Sequence variants of a minibinder against a polymerase beta nucleotidyltransferase domain

The target is a polymerase beta nucleotidyltransferase domain-containing protein from Cyanobacteriota.

Target sequence: MIKTPTLEELKVLSAKLPKKIPYLKMLVLFGSRARGDTHANSDWDFAALYDQKIREEFCKNSGFGWFEVPGIIEEVFSINSDNIDVVDLNRSSPLIAHFVARDGKLIYEKEPGEFDKFKQQALMSDMEIQDLEHNLRQNINKFLKEWGLV

Starting binder sequence: SALAKGIDLAGDFGVNIFQLVELKSPDDKRAKIEKLKRAYEDAVQKAQNGEPEQGLKDMLDVVKQAEEVVGDDEDKKKLLIILEAVIEMVQN

Folding the sequences together gives this model.
């Protein structure tokens, strides 16, 4: 039976992560479980920030470790990997980074202040979000015109 | 080539579609949409790097999964259906 760990239990269990994911700089819980809007089968939405140099070195030496992160999270936290999403914050859109910064609950950081530094860089104003939407809609409309679809 | 240009255009268009869908999605769906956007980008790379037919099939599969995630949202579904049609035209 897979039990549902609490946020505090995740923080305690996260002490096991550095040995298994030495390139992990930060792990944040977001989505419904961070908000408290959960069912037993609700998804686990994590966001991870990695040290890309250490990640590259580790993956070369140990084979192909980086696509195994959801499996390691399943093992360490005793949760079902079928319901785990891990967003790569090194490659994420500014928008998802903003929502992780706004609503996320810190689980693990390698150095004190990693999450605070991330939040300072990732938070967007309402105007910035509005400008992003405007630009996306303009690009989509331009494409539709070029393809003769409008 | 026309196929390569079509893949590049569908890739760029698709990324814009996924970002807009993500922006307009509720919080509980954003992580799933971000994961699918990543998978779409990976499929585009596959199509550009020697596997155009399989890459395009993977792109289409990702879009269909995204349609499932957005559910009954008509506006988001319309965007994804348009992207589906664009990919199918490139496959032609």
């Amino acid at each position: 039976m897979i039990k549902t760990p609490t946020l505090e239990e995740l923080k305690v269990l996260s002490a096991k992560l550095p040995k298994k994911i030495p390139y992990l700089k930060m792990l944040v819980l977001f989505g419904s479980r961070a908000r408290g809007d959960t069912h037993a089968n609700s998804d686990w939405d994590f966001a991870a920030l990695y040290d890309q140099k250490i990640r590259e070195e580790f993956c070369k030496n140990s084979g192909f470790g980086w696509f195994e992160v959801p499996g390691i999270i399943e093992e360490v936290f005793s949760i079902n990997s079928d319901n785990i999403d891990v967003v790569d914050l090194n490659r994420s859109s500014p928008l998802i980074a903003h929502f992780v910064a706004r609503d996320g609950k810190l689980i693990y950081e390698k150095e004190p202040g990693e999450f605070d530094k991330f939040k300072q860089q990732a938070l967007m104003s309402d105007m910035e979000i509005q400008d992003l939407e405007h630009n996306l809609r303009q690009n989509i409309n331009k494409f539709l015109k070029e393809w003769g679809l409008v | 080539s026309a196929l390569a240009k079509g893949i590049d255009l569908a890739g760029d268009f698709g990324v814009n579609i996924f970002q807009l869908v993500e922006l307009k999605s509720p919080d509980d769906k954003r992580a799933k949409i971000e994961k699918l956007k990543r998978a779409y980008e990976d499929a585009v790379q596959k199509a550009q790097n020697g596997e155009p037919e399989q890459g395009l099939k993977d792109m289409l599969d990702v879009v269909k999964q995204a349609e499932e995630v957005v559910g009954d949202d008509e506006d988001k579904k319309k965007l994804l259906i348009i992207l589906e049609a664009v990919i199918e035209m490139v496959q032609n």

All structures here are computed, and the effect of each swap is inferred from those predictions rather than measured.

Q: With the starting binder as the parent sequence, what is the effect of alanine in place of Leu23, in helix 1?

A: The swap is expected to hurt, and the parent sequence stays. Leu23 rests against the target's Leu95 and Glu133, whereas alanine reaches only Glu133. The neighboring binder residue Lys24 also loses its salt bridge to Glu133, although binder Ala31 gains contact with target Asp85. A methyl group is probably too short to cover the nonpolar surface that leucine does.

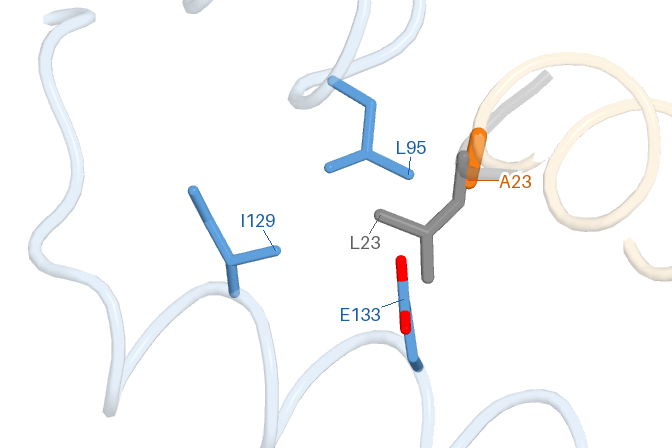
Alanine in place of Leu23 near target Leu95, Ile129 and Glu133, with the old side chain gray, the new one orange and target residues blue. Only one of the repeated predictions is pictured each time, with dashes for its possible hydrogen bonds; only those that persist from model to model count as bonds in the text.

Q: What happens with glutamine in place of Leu9, earlier in helix 1?

A: The predicted effect is neutral, so the swap is not kept. Glutamine lies against the target's Trp147 as leucine does, which suggests that its methylene groups can also serve beside the aromatic ring. A hydrogen bond from binder Asn16 to target Asn139 disappears at no evident cost.

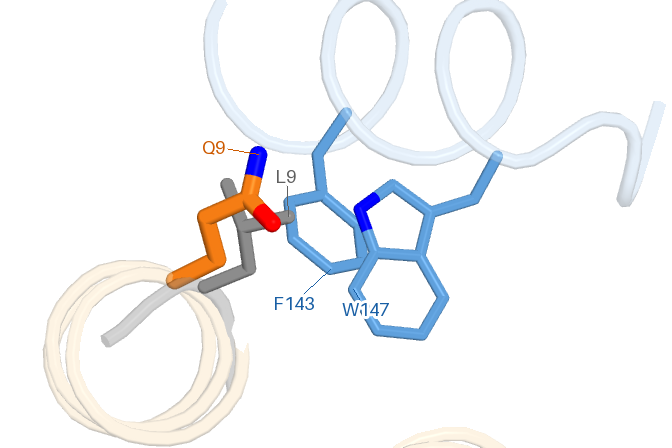
Glutamine in place of Leu9, beside target Phe143 and Trp147.

Q: How does a candidate fare with leucine in place of Phe13 in helix 1 and lysine in place of Glu84 in helix 4?

A: It is computed to be about as favorable as the parent sequence, which is retained. Leucine meets the same target residues as phenylalanine: Ile140, Phe143 and Leu144. Position 84 has no lasting contact with the target in either form. Nearby packing shifts, with binder Asp12 gaining and Val86 losing contact with Phe143. This hydrophobic patch does not appear to require an aromatic partner.

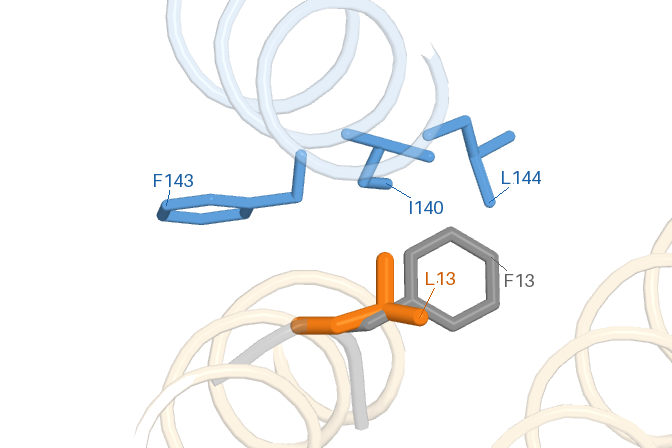
Leucine in place of Phe13, with target Ile140, Phe143 and Leu144.

Q: What about arginine in place of Phe13, together with leucine in place of Val86 in helix 4?

A: This pair is predicted to destabilize the complex and is set aside. Arginine keeps contact with the target's Phe143 but gives up Ile140 and Leu144, while Leu86 meets target Phe143 and Trp147 just as valine does. A charged group on a hydrophobic patch is the likelier cause, since shielding a charge from water is costly, but neither swap is tested alone.

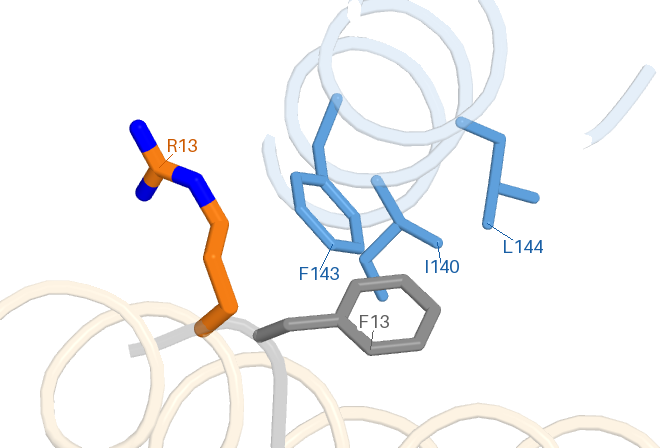
Arginine in place of Phe13, with target Ile140, Phe143 and Leu144.

Q: What if glutamine in place of Leu9 is combined with leucine in place of Lys37, in helix 2?

A: The combination is expected to help, and this candidate becomes the parent sequence. Gln9 still lies on the target's Trp147. Lys37 sits against target Ser93, which the leucine only grazes, and the adjacent binder residue Arg38 gains a hydrogen bond to the backbone of target Arg91.

Because Gln9 alone is neutral, the comparison points to Leu37, at least in this pairing. Leucine may steady the helix or remove an unwelcome positive charge in the neighborhood of Arg91. Its own faint contact does not explain the gain.

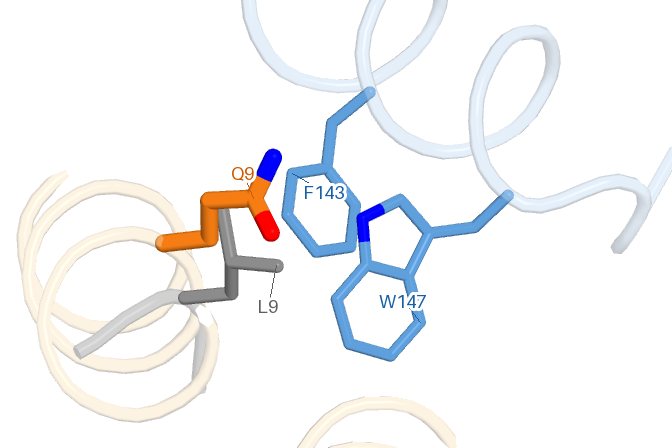
Glutamine in place of Leu9 in this candidate, near target Phe143 and Trp147.

Q: With Gln9 and Leu37 carried forward, what does leucine in place of Ile82 do in helix 4?

A: Essentially no change is predicted, and Ile82 stays. Isoleucine only brushes the target's Leu144 and Leu149, while leucine settles more fully against Leu144. Binder Asn16 also comes into contact with target Asn139. The isomers are alike in size and hydrophobicity, and the added packing seems to count for little.

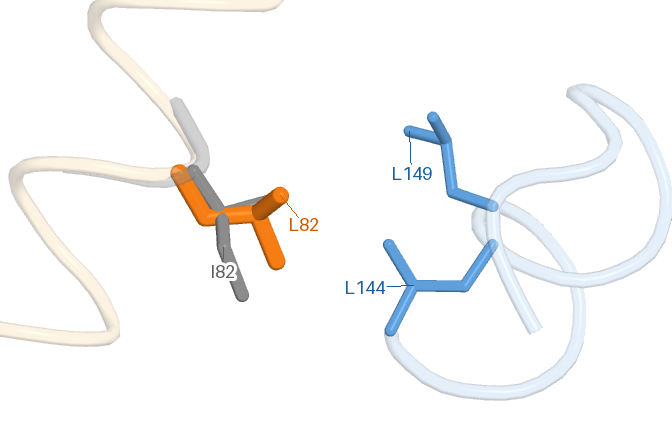
Leucine in place of Ile82, beside target Leu144 and Leu149.

Q: What follows from aspartate in place of Glu22 in helix 1 and asparagine in place of Ala31 in helix 2?

A: The predicted effect is negative, and neither swap is kept. Glu22 donates no charge partner but accepts hydrogen bonds from the target's Ser93 and the backbone of its Ile96; the shorter aspartate loses these and touches target Leu95. Asn31 trades alanine's contact with target Asp85 for a hydrogen bond to target Asp45. Meanwhile, binder Lys32 loses its salt bridges to target Asp43 and Asp85. The new bond apparently fails to repay these losses, and either swap could be responsible.

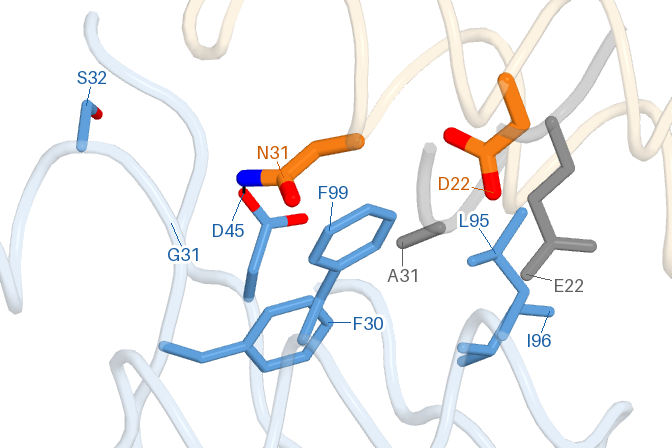
Asparagine in place of Ala31 and aspartate in place of Glu22, with target residues including Phe30, Asp45, Leu95 and Ile96.

Q: How does the complex respond to valine in place of both Arg30 and Glu34, in helix 2?

A: The pair is computed to be unfavorable and is dropped. Val30 preserves contact with the target's Phe99 and removes a positive charge from beside its Arg102. Val34 keeps only target Ile96, losing glutamate's contact with Ser92 and its hydrogen bonds to the side chain and backbone of Ser93. Binder Glu22 loses its hydrogen bonds too. Valine's side chain cannot hydrogen bond, so the loss of this polar network plausibly outweighs any relief of repulsion.

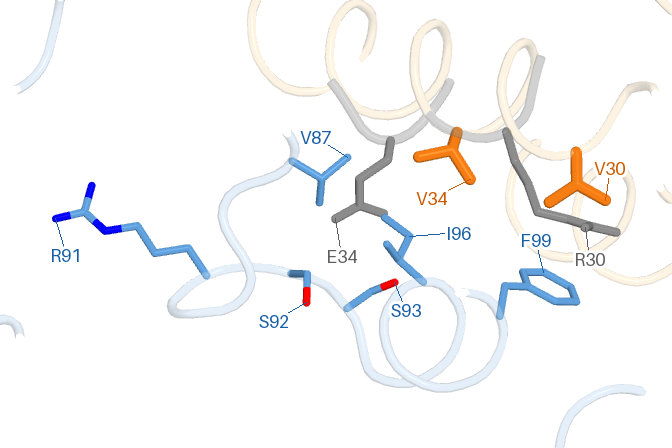
Valine in place of Glu34 and Arg30, with target residues including Ser92, Ser93, Ile96 and Phe99.

Q: And if valine in place of Glu34 is paired with phenylalanine in place of Leu20, in helix 1?

A: This too is expected to hurt, leaving the parent sequence unchanged. Phe20 covers the same target residues as leucine, namely Leu136, Arg137 and Ile140, although binder Asn16 moves off Ile140. Val34 again forfeits the hydrogen bonds to target Ser93. The shared swap makes position 34 the main suspect, though a cost from the larger ring cannot be excluded.

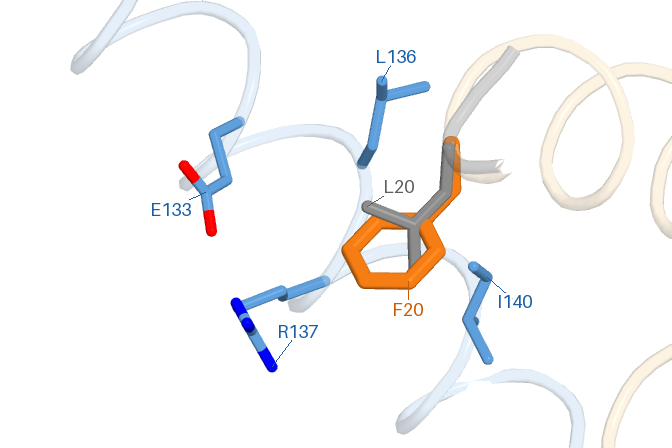
Phenylalanine in place of Leu20, among target Glu133, Leu136, Arg137 and Ile140.

Q: What is the effect of leucine in place of Gln19, in helix 1?

A: The swap is predicted to stabilize the complex and joins the parent sequence. Glutamine contacts only the target's Leu136, whereas leucine spans Leu136 and Leu95. The hydrogen bond from binder Asn16 to target Asn139 also returns. A nonpolar side chain probably suits the space between these target leucines better than an amide, and as the sole change it can take the credit.

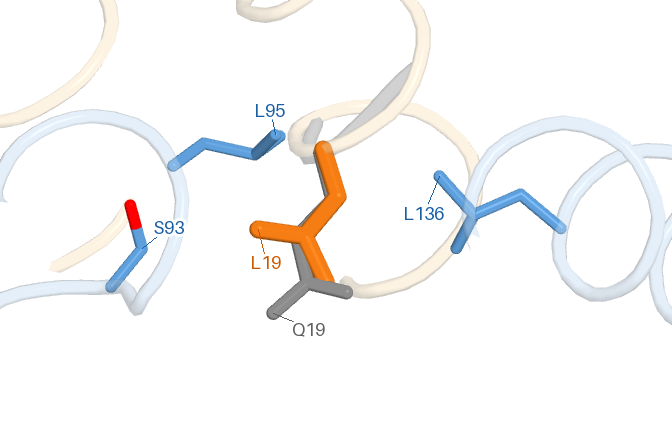
Leucine in place of Gln19, with target Ser93, Leu95 and Leu136.

Q: What does histidine in place of Ala31 do in helix 2?

A: Its predicted effect is strongly negative, so alanine remains. Ala31 sits against the target's Asp85, while histidine instead contacts target Phe30 and Asp45 and hydrogen bonds to the latter. These contacts alone do not explain so large a penalty. Since the candidate with Asn31 also falls behind, a reasonable inference is that a larger side chain here disturbs how the binder seats.

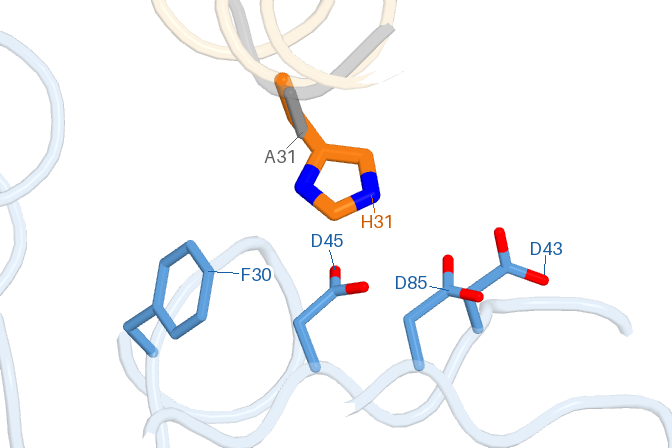
Histidine in place of Ala31, with the old binder overlaid on the new pose, near target Phe30, Asp43, Asp45 and Asp85.

Q: One helical turn along, what happens with alanine in place of Lys35?

A: The swap is expected neither to help nor to hurt, and it is not adopted. Lys35 forms a salt bridge with the target's Asp85, while alanine makes no consistent contact. The bridge may be worth little because water competes for the charges, or because binder Lys32 already pairs with Asp85.

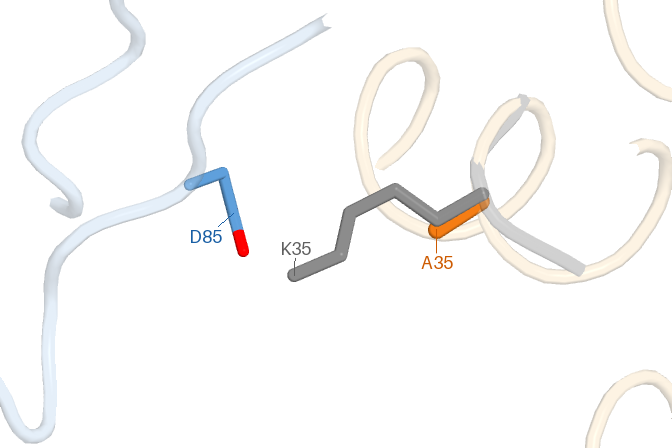
Alanine in place of Lys35, near target Asp85.

Q: How does a candidate fare with phenylalanine in place of Glu34 and isoleucine in place of Arg38, both in helix 2?

A: It is computed to be highly unfavorable and is discarded. Phe34 lies across the target's Val87, Ser92, Ser93 and Ile96, but lacks glutamate's hydrogen bonds to Ser93. Ile38 still touches target Arg91 and removes a like-charge pairing, yet the hydrogen bonds to that residue vanish. This target loop seems to need polar partners more than hydrophobic bulk, although the penalty cannot be divided between the swaps.

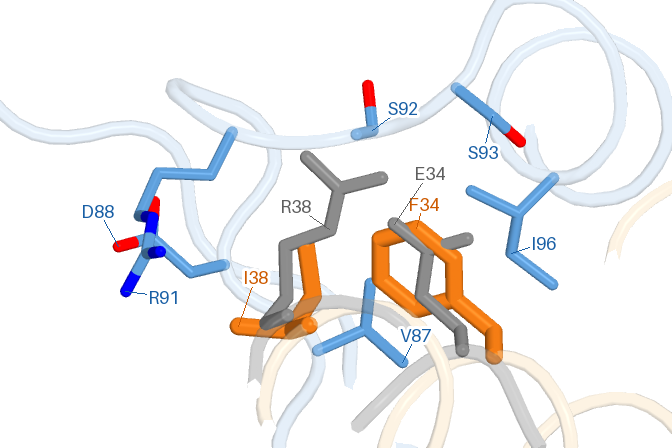
Phenylalanine in place of Glu34 and isoleucine in place of Arg38, with target residues including Val87, Arg91, Ser93 and Ile96.

Q: What results from leucine in place of Glu22 in helix 1 and threonine in place of Asp28 in the following loop?

A: The predicted effect is positive, and both swaps enter the parent sequence. Leu22 gives up glutamate's hydrogen bonds to target Ser93 and Ile96 and nestles against target Leu95 and Phe99. Asp28 skims the target's Asp43, while Thr28 lightly touches its Ser32, Arg35, Asp43 and Asp45. Elsewhere, binder Val90 reaches target Trp147, and binder Asp27 is no longer close to the like-charged target Asp103.

Leucine may bury enough nonpolar surface to repay the lost bonds, which the earlier aspartate is ill suited to do. Threonine may ease repulsion near the target's aspartates. Their separate contributions are unknown.

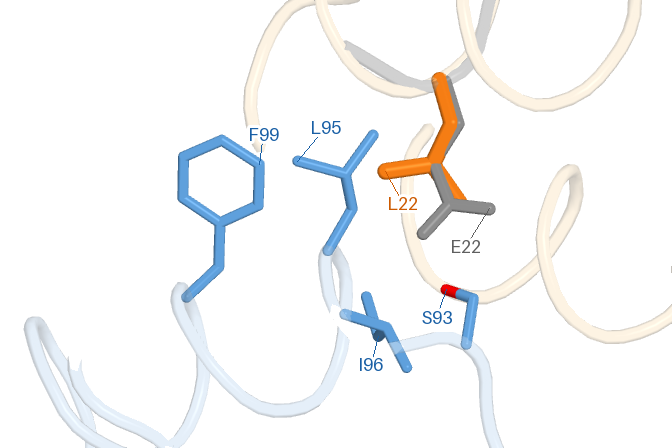
Leucine in place of Glu22, with target Ser93, Leu95, Ile96 and Phe99.

Q: On this parent sequence, what does leucine in place of Phe13 do by itself?

A: Predicted stability is about the same, and Phe13 is retained. Leucine holds on to the target's Ile140 and Phe143 but no longer reaches Leu144. Binder Gln9 picks up Phe143 and Asn16 regains its hydrogen bond to target Asn139, while Val90 leaves target Trp147. As before, a smaller hydrophobic residue appears adequate.

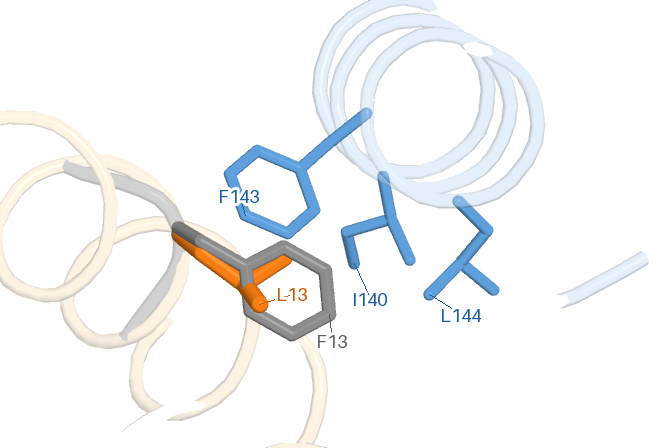
Leucine in place of Phe13, shown with target Ile140, Phe143 and Leu144.

Q: What is the effect of glutamate in place of Asp27, in the loop between helices 1 and 2?

A: The swap is computed to be neutral, so Asp27 stays. Either acid forms a salt bridge with the target's Arg35. The longer glutamate adds packing against target Gly31 and Arg35 but also approaches the negative charge of target Asp103, and these effects may cancel.

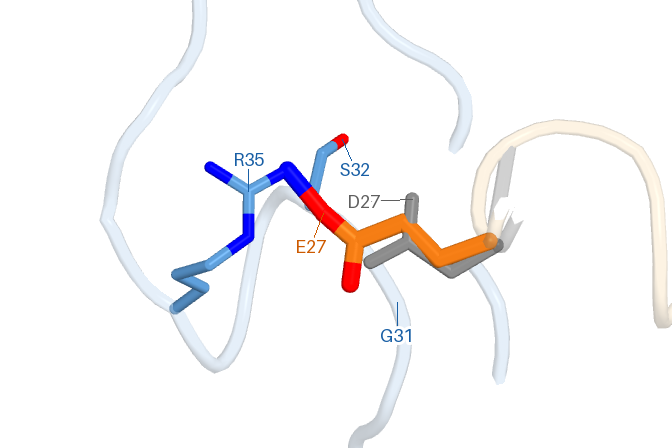
Glutamate in place of Asp27, near target Gly31, Ser32 and Arg35.

The best design overall carries glutamine in place of Leu9, threonine in place of Asp28, and leucine in place of Gln19, Glu22 and Lys37. It is computed to be far more favorable than the starting binder, and its interface is predicted with confidence.

Final binder sequence: SALAKGIDQAGDFGVNIFLLVLLKSPDTKRAKIEKLLRAYEDAVQKAQNGEPEQGLKDMLDVVKQAEEVVGDDEDKKKLLIILEAVIEMVQN

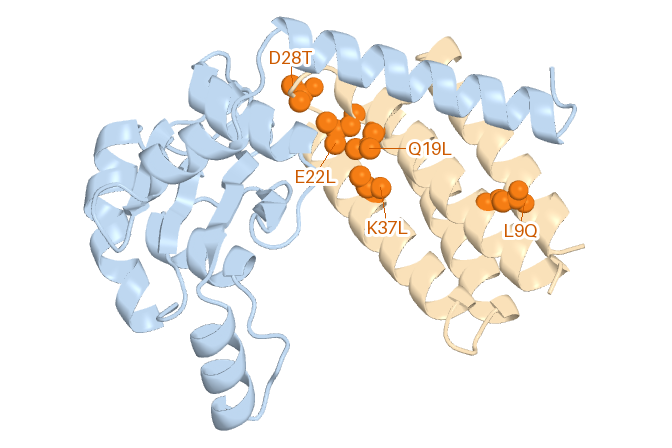
The whole final complex, with the target pale blue, the binder pale orange and the side chains that differ from the start as orange spheres.

Against this target, the predictions favor a hydrophobic face on binder helix 1. Leucines at 19, 22 and 23 gather around target Leu95, with single swaps supporting 19 and 23. Phenylalanine or leucine at 13 covers target Ile140 and Phe143, and binder Ile17 and Leu20 also lean on Ile140. Target Trp147 accepts leucine or glutamine at binder position 9, alongside Val86, Met89 and Val90 from helix 4.

On helix 2 they favor a small alanine at 31, glutamate at 34 to hydrogen bond with target Ser93, leucine at 37, and probably arginine at 38 beside target Arg91. The best design keeps salt bridges from binder Asp27, Lys32 and Asp42, while the one from Lys35 appears dispensable. The predictions argue against shortening Leu23 or enlarging Ala31 and, on the less certain evidence of paired swaps, against arginine at 13, aspartate at 22 or nonpolar side chains at 34 and 38.